Scientist: The target is a bacterial DUF309 domain-containing protein: MKKRTKTEVKIRNILSDILLTSIKASMSYSILHSLKVLCERILCTGKVDVRDIQECIDWKSVSRDSCFLSLFCVSPEGMVELREEFKGYGSYICSRVKSYWGFLSKELSADKGFLVDELKKGILLFNSGFYFECHEFLEDLWKRSEGREKEFLKGLIHACVAFYHLEYENYEGALGYLNRSYNNLKGFIPVFWGIDVKDFTRGLLNCVEVLRGSYVKERLVIPKLKVIS
The starting nanobody, numbered sequentially along the chain, is: QVQLAESGGGLVQAGGSLRLSCAASGRDFDILVMGWFRQAPGKERDFVAGILVYDGTKYYADSVKGRFTITRDNYKNTLYLQMDSLKPEDTAVYYCKGIAVDLVTGKLELVWGQGTLVTVSS

Colleague: All structures and binding changes here are computational predictions rather than observations.

Scientist: What happens with D to S at position 30, I to Q at 99 and V to L at 101?

Colleague: The calculation strongly disfavors them and finds no reliable binding arrangement. Originally, D30 in CDR1 forms a salt bridge with target R64, while I99 and V101 in CDR3 rest against target V74 and W59. Losing the charge, adding polarity or adding bulk could each be responsible.

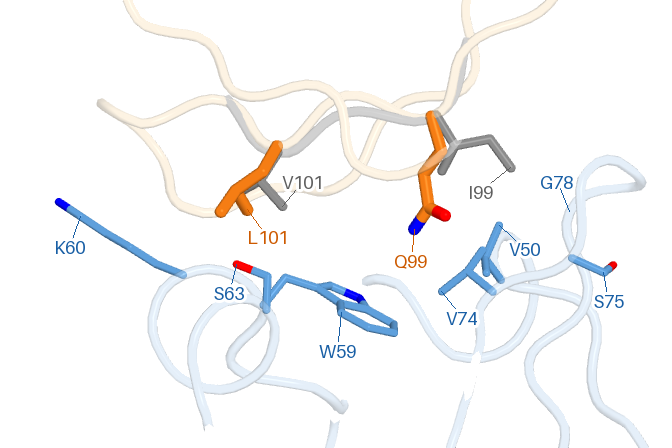
Edits I to Q at 99 and V to L at 101 are overlaid on the earlier pose near V74 and W59, with old side chains gray, new ones orange and target residues blue. In every panel, a dashed line is a polar contact in that particular model; the description keeps to bonds found in a majority of the models.

Scientist: And V to Y at position 33?

Colleague: That is predicted to weaken binding greatly, leaving the placement uncertain. This CDR1 valine lies against target V74 and P76, where an aromatic ring probably lacks room.

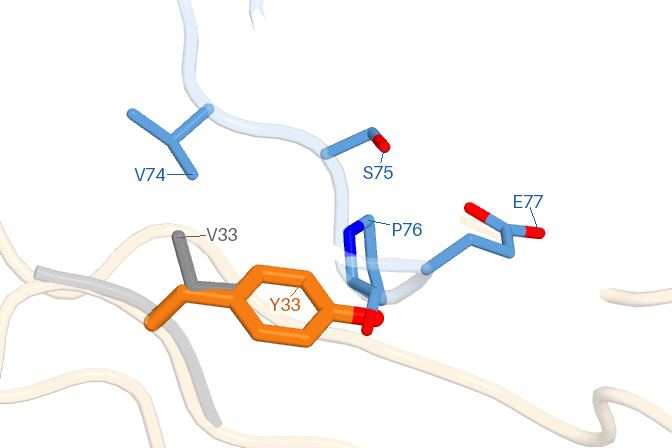
V to Y at 33 is overlaid on the earlier pose beside target V74 and P76.

Scientist: How about D to L at position 55, L to F at 108 and L to Q at 110?

Colleague: The variant is far inferior by the score, with no dependable pose. D55 in CDR2 pairs with target R83, which leucine cannot do electrostatically. In CDR3, L108 contacts target V50 and W59 and makes a backbone hydrogen bond to Q54, while L110 meets target V50 and R51. The three effects cannot be separated.

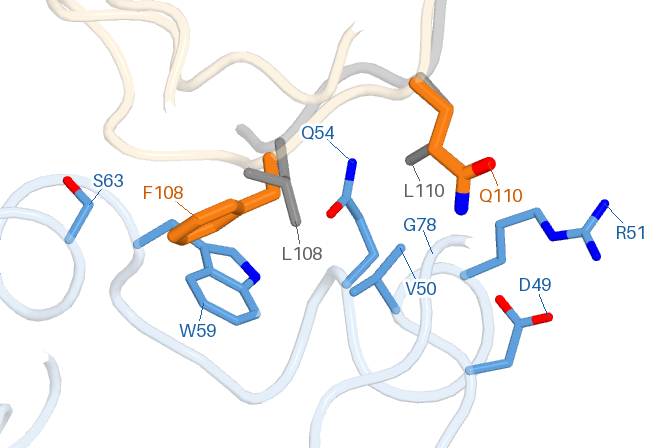
L to F at 108 and L to Q at 110 are overlaid on the earlier pose near target V50, R51 and W59.

Scientist: What about Y to W at position 54, I to Y at 99 and L to Y at 108?

Colleague: Together they are computed to be highly unfavorable, and the complex is poorly defined. Y54 in CDR2 leans on target L69, and the other two occupy the hydrophobic surface around target V50, W59 and V74. All three side chains grow, so crowding is plausible.

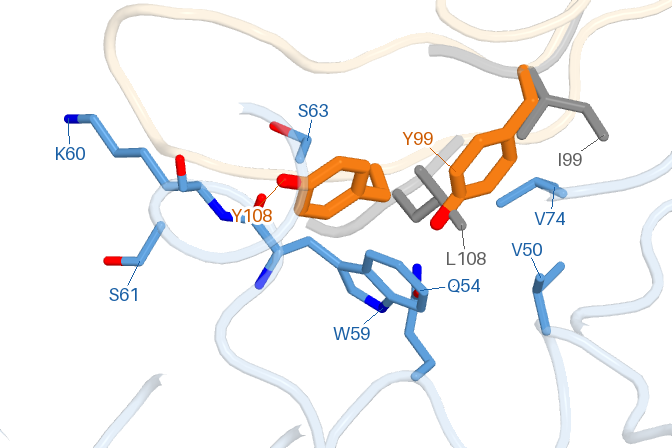
I to Y at 99 and L to Y at 108 are overlaid on the earlier pose near target V50, W59 and V74.

Scientist: The next step is G to S at position 50.

Colleague: It is heavily disfavored by the calculation, which cannot place the nanobody convincingly. This CDR2 glycine only grazes target P76, so the contacts explain little. Perhaps the site needs glycine's small size or backbone freedom.

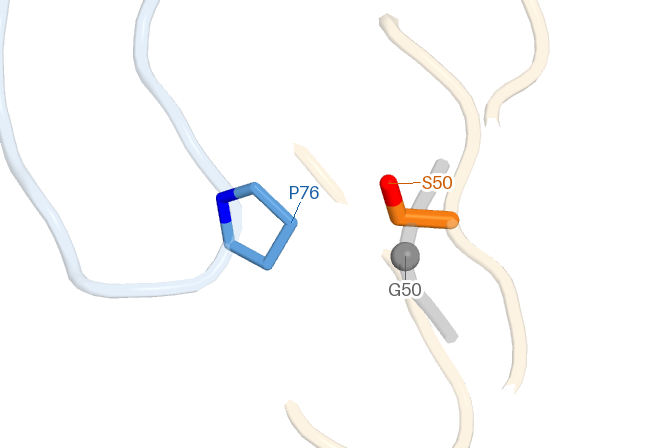
G to S at 50 is shown beside target P76.

Scientist: And D to Y at position 30, G to E at 50 and L to M at 108?

Colleague: Predicted binding weakens sharply, with no trustworthy pose. The variant gives up the charge facing target R64 and alters the side chain against target V50 and W59. Since serine alone is disfavored at binder position 50, the larger, charged glutamate is a reasonable suspect.

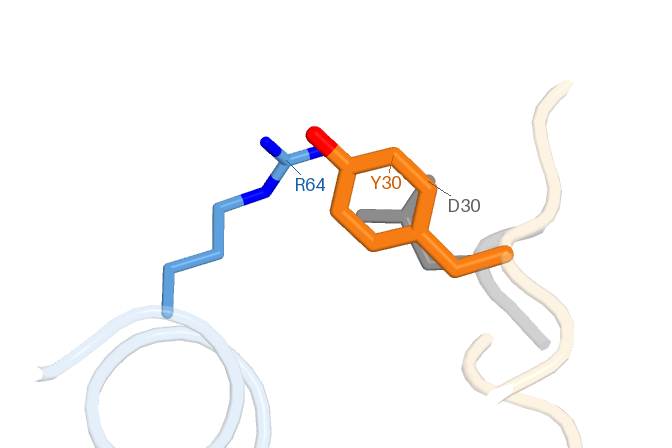
D to Y at 30 is overlaid on the earlier pose beside target R64.

Scientist: What does L to K at position 108 do alone?

Colleague: It is far inferior by the score and leaves the arrangement unresolved. Lysine brings a charge where leucine covers target V50 and W59, and shielding that charge from water is probably costly.

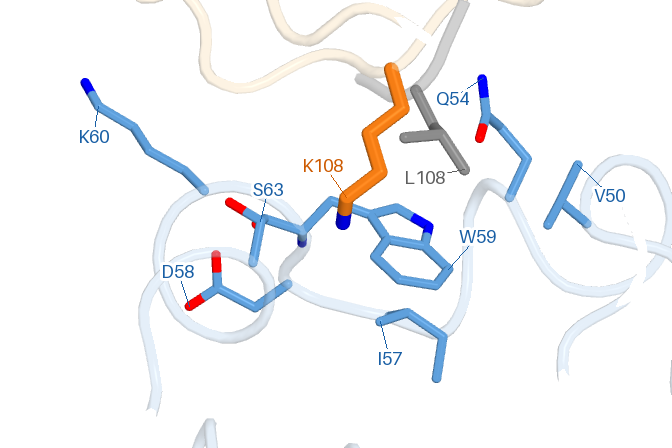
L to K at 108 is overlaid on the earlier pose near target V50, Q54 and W59.

Scientist: How does I to M at position 99 fare?

Colleague: It is computed to be very unfavorable, without a credible pose. Methionine is still hydrophobic, so the contact with target V74 may depend on isoleucine's compact, branched shape.

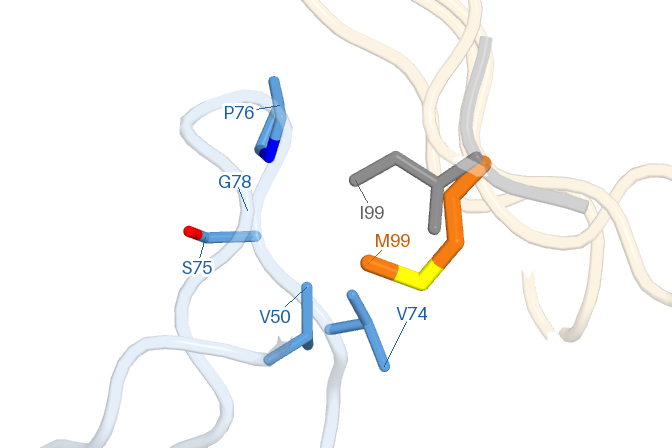
I to M at 99 is overlaid on the earlier pose near target V74 and P76.

Scientist: Now take L to A at position 32, Y to D at 54 and T to Q at 57.

Colleague: The calculation disfavors this set by a wide margin and settles on no clear placement. L32 in CDR1 touches target S63, Y54 covers target L69, and T57 in CDR2 just brushes target R83. Shrinking the first two likely sacrifices packing, though no edit is isolated.

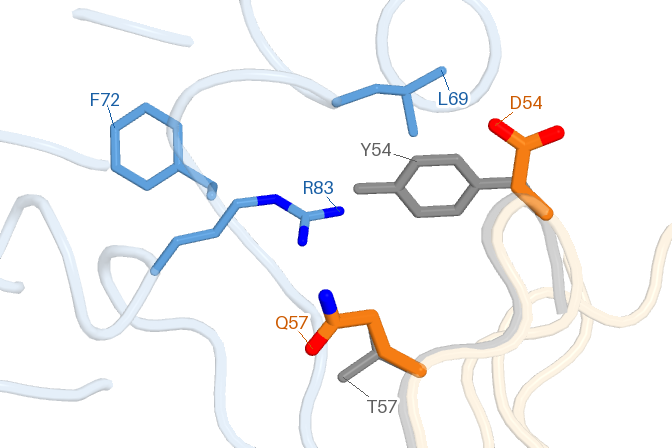
Y to D at 54 and T to Q at 57 are overlaid on the earlier pose near target L69 and R83.

Scientist: What about L to D at position 108?

Colleague: That is predicted to weaken binding severely, again with an uncertain pose. Both charges fare badly here, suggesting that target V50 and W59 need a nonpolar partner.

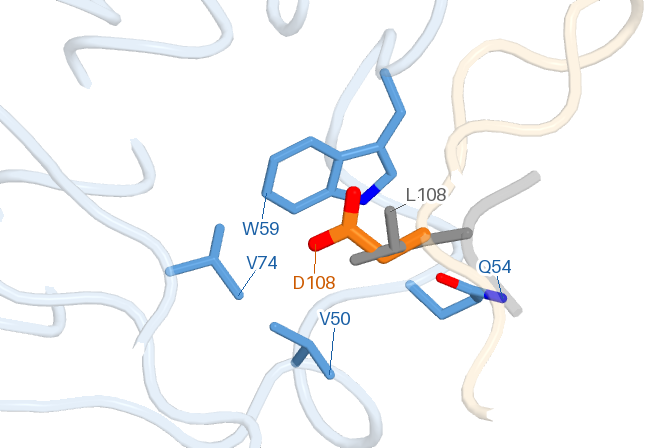
L to D at 108 is overlaid on the earlier pose near target V50 and W59.

Scientist: And L to W at position 52?

Colleague: It is superior by the score and becomes the running best. The CDR2 leucine contacts target C73, whereas tryptophan spans L69, C73 and V74, its broad ring apparently covering spare hydrophobic surface. Binder L103 also gains contact with target R64. The edit carries forward even though binder K97 loses its hydrogen bond to the target E77 backbone and L110 loses its packing with target V50 and R51.

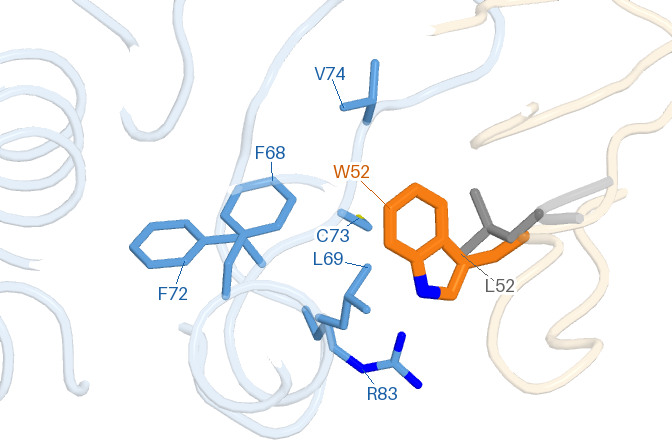
L to W at 52 is shown with target L69, C73 and V74.

Scientist: On that design, what of D to F at position 30, L to K at 103 and L to G at 108?

Colleague: They are computed to be much less favorable than the running best, with no convincing complex. Phenylalanine cannot keep the salt bridge to target R64. L103 in CDR3 also lies against that arginine and makes a backbone hydrogen bond to target K60, so lysine may be repelled. Glycine removes the side chain covering target V50 and W59. Any of these could contribute.

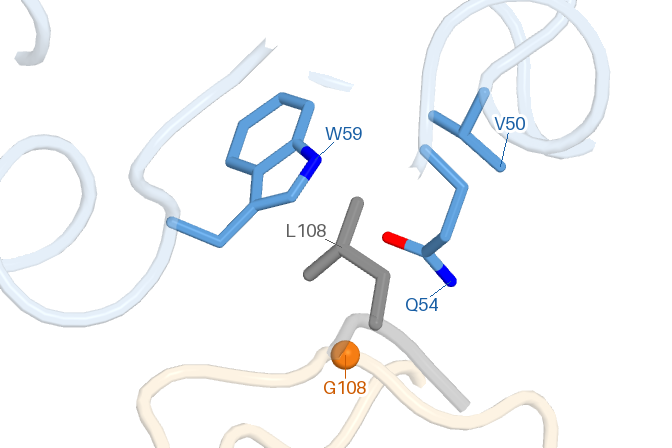
L to G at 108 is overlaid on the earlier pose near target V50, Q54 and W59.

Scientist: How about D to Y at position 55?

Colleague: The calculation disfavors it, so the running best stands. Tyrosine contacts target L69, S70 and R83, and binder L110 regains target R51, but the salt bridge to R83 disappears. The charge pair seems to be worth more than the extra packing.

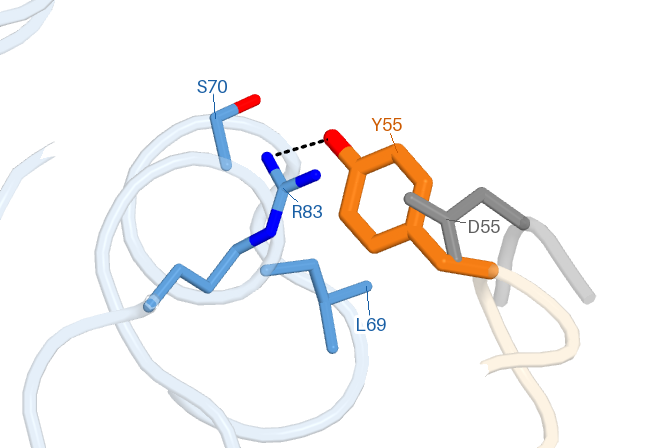
D to Y at 55 is shown with target L69, S70 and R83.

Scientist: And L to W at position 108?

Colleague: It falls far below the running best by the score and has no reliable pose. Hydrophobicity alone appears insufficient beside target V50 and W59. A close fit to leucine's size and shape would be consistent with every replacement here.

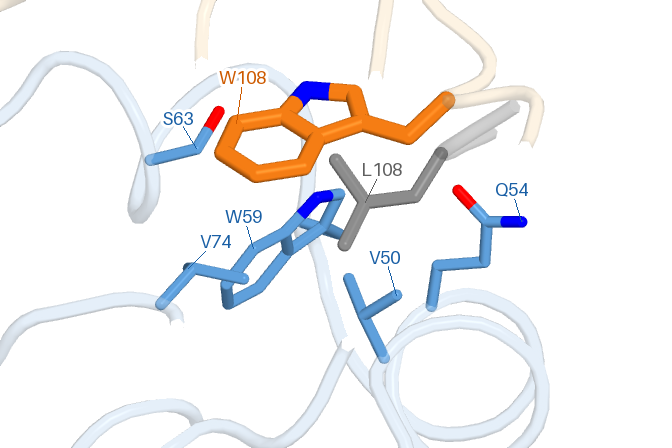
L to W at 108 is overlaid on the earlier pose near target V50, W59 and V74.

Scientist: What happens with D to N at position 30, K to R at 107 and L to Y at 110?

Colleague: These are predicted to strengthen binding, and all three carry forward. N30 trades the salt bridge to target R64 for hydrogen bonds to the side chain and backbone of target S63. R107 in CDR3 preserves the lysine's contact with target Q54 and salt bridge to E55. Where L110 only skims target V50, tyrosine lies against V50, R51 and G78 and hydrogen-bonds to the E77 backbone. Binder V101 also picks up target S63. Tyrosine's reach and hydroxyl plausibly help, but no edit can take sole credit.

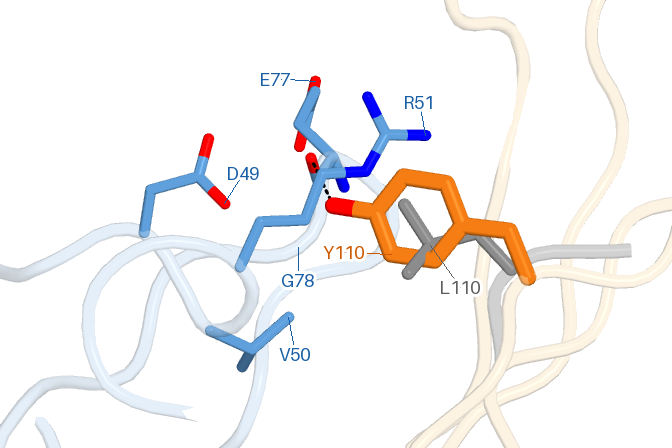
L to Y at 110 is shown with target V50, R51, E77 and G78.

Scientist: Which design is best overall?

Colleague: The one combining N30, W52, R107 and Y110. It is far superior to the start by the score, with a moderately confident predicted interface: QVQLAESGGGLVQAGGSLRLSCAASGRDFNILVMGWFRQAPGKERDFVAGIWVYDGTKYYADSVKGRFTITRDNYKNTLYLQMDSLKPEDTAVYYCKGIAVDLVTGRLEYVWGQGTLVTVSS

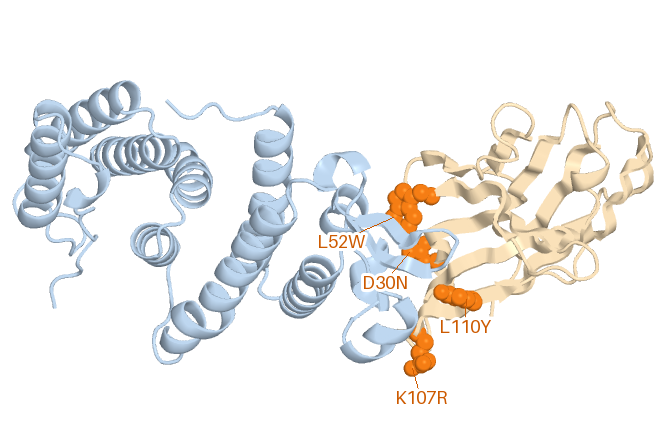
The final complex shows the target in pale blue, the binder in pale orange and the changed side chains as orange spheres.

Scientist: So what does this target want from a binder?

Colleague: The predictions favor a closely fitted hydrophobic center: binder V33 and I99 against target V74, L108 and V101 against target W59, and framework F37 and F47 against target P76 and E77. Aromatic bulk suits position 52, over target L69, C73 and V74, and possibly position 110, near target V50 and R51.

Around that center, they favor an acid at 55 for target R83, and the best design keeps a positive charge at 107 for target E55 and a hydrogen-bonding amide at 30 for target S63. They argue against replacing G50, enlarging V33, reshaping I99, putting a charge or a large ring at 108, or trading the salt bridge at 55 for more packing.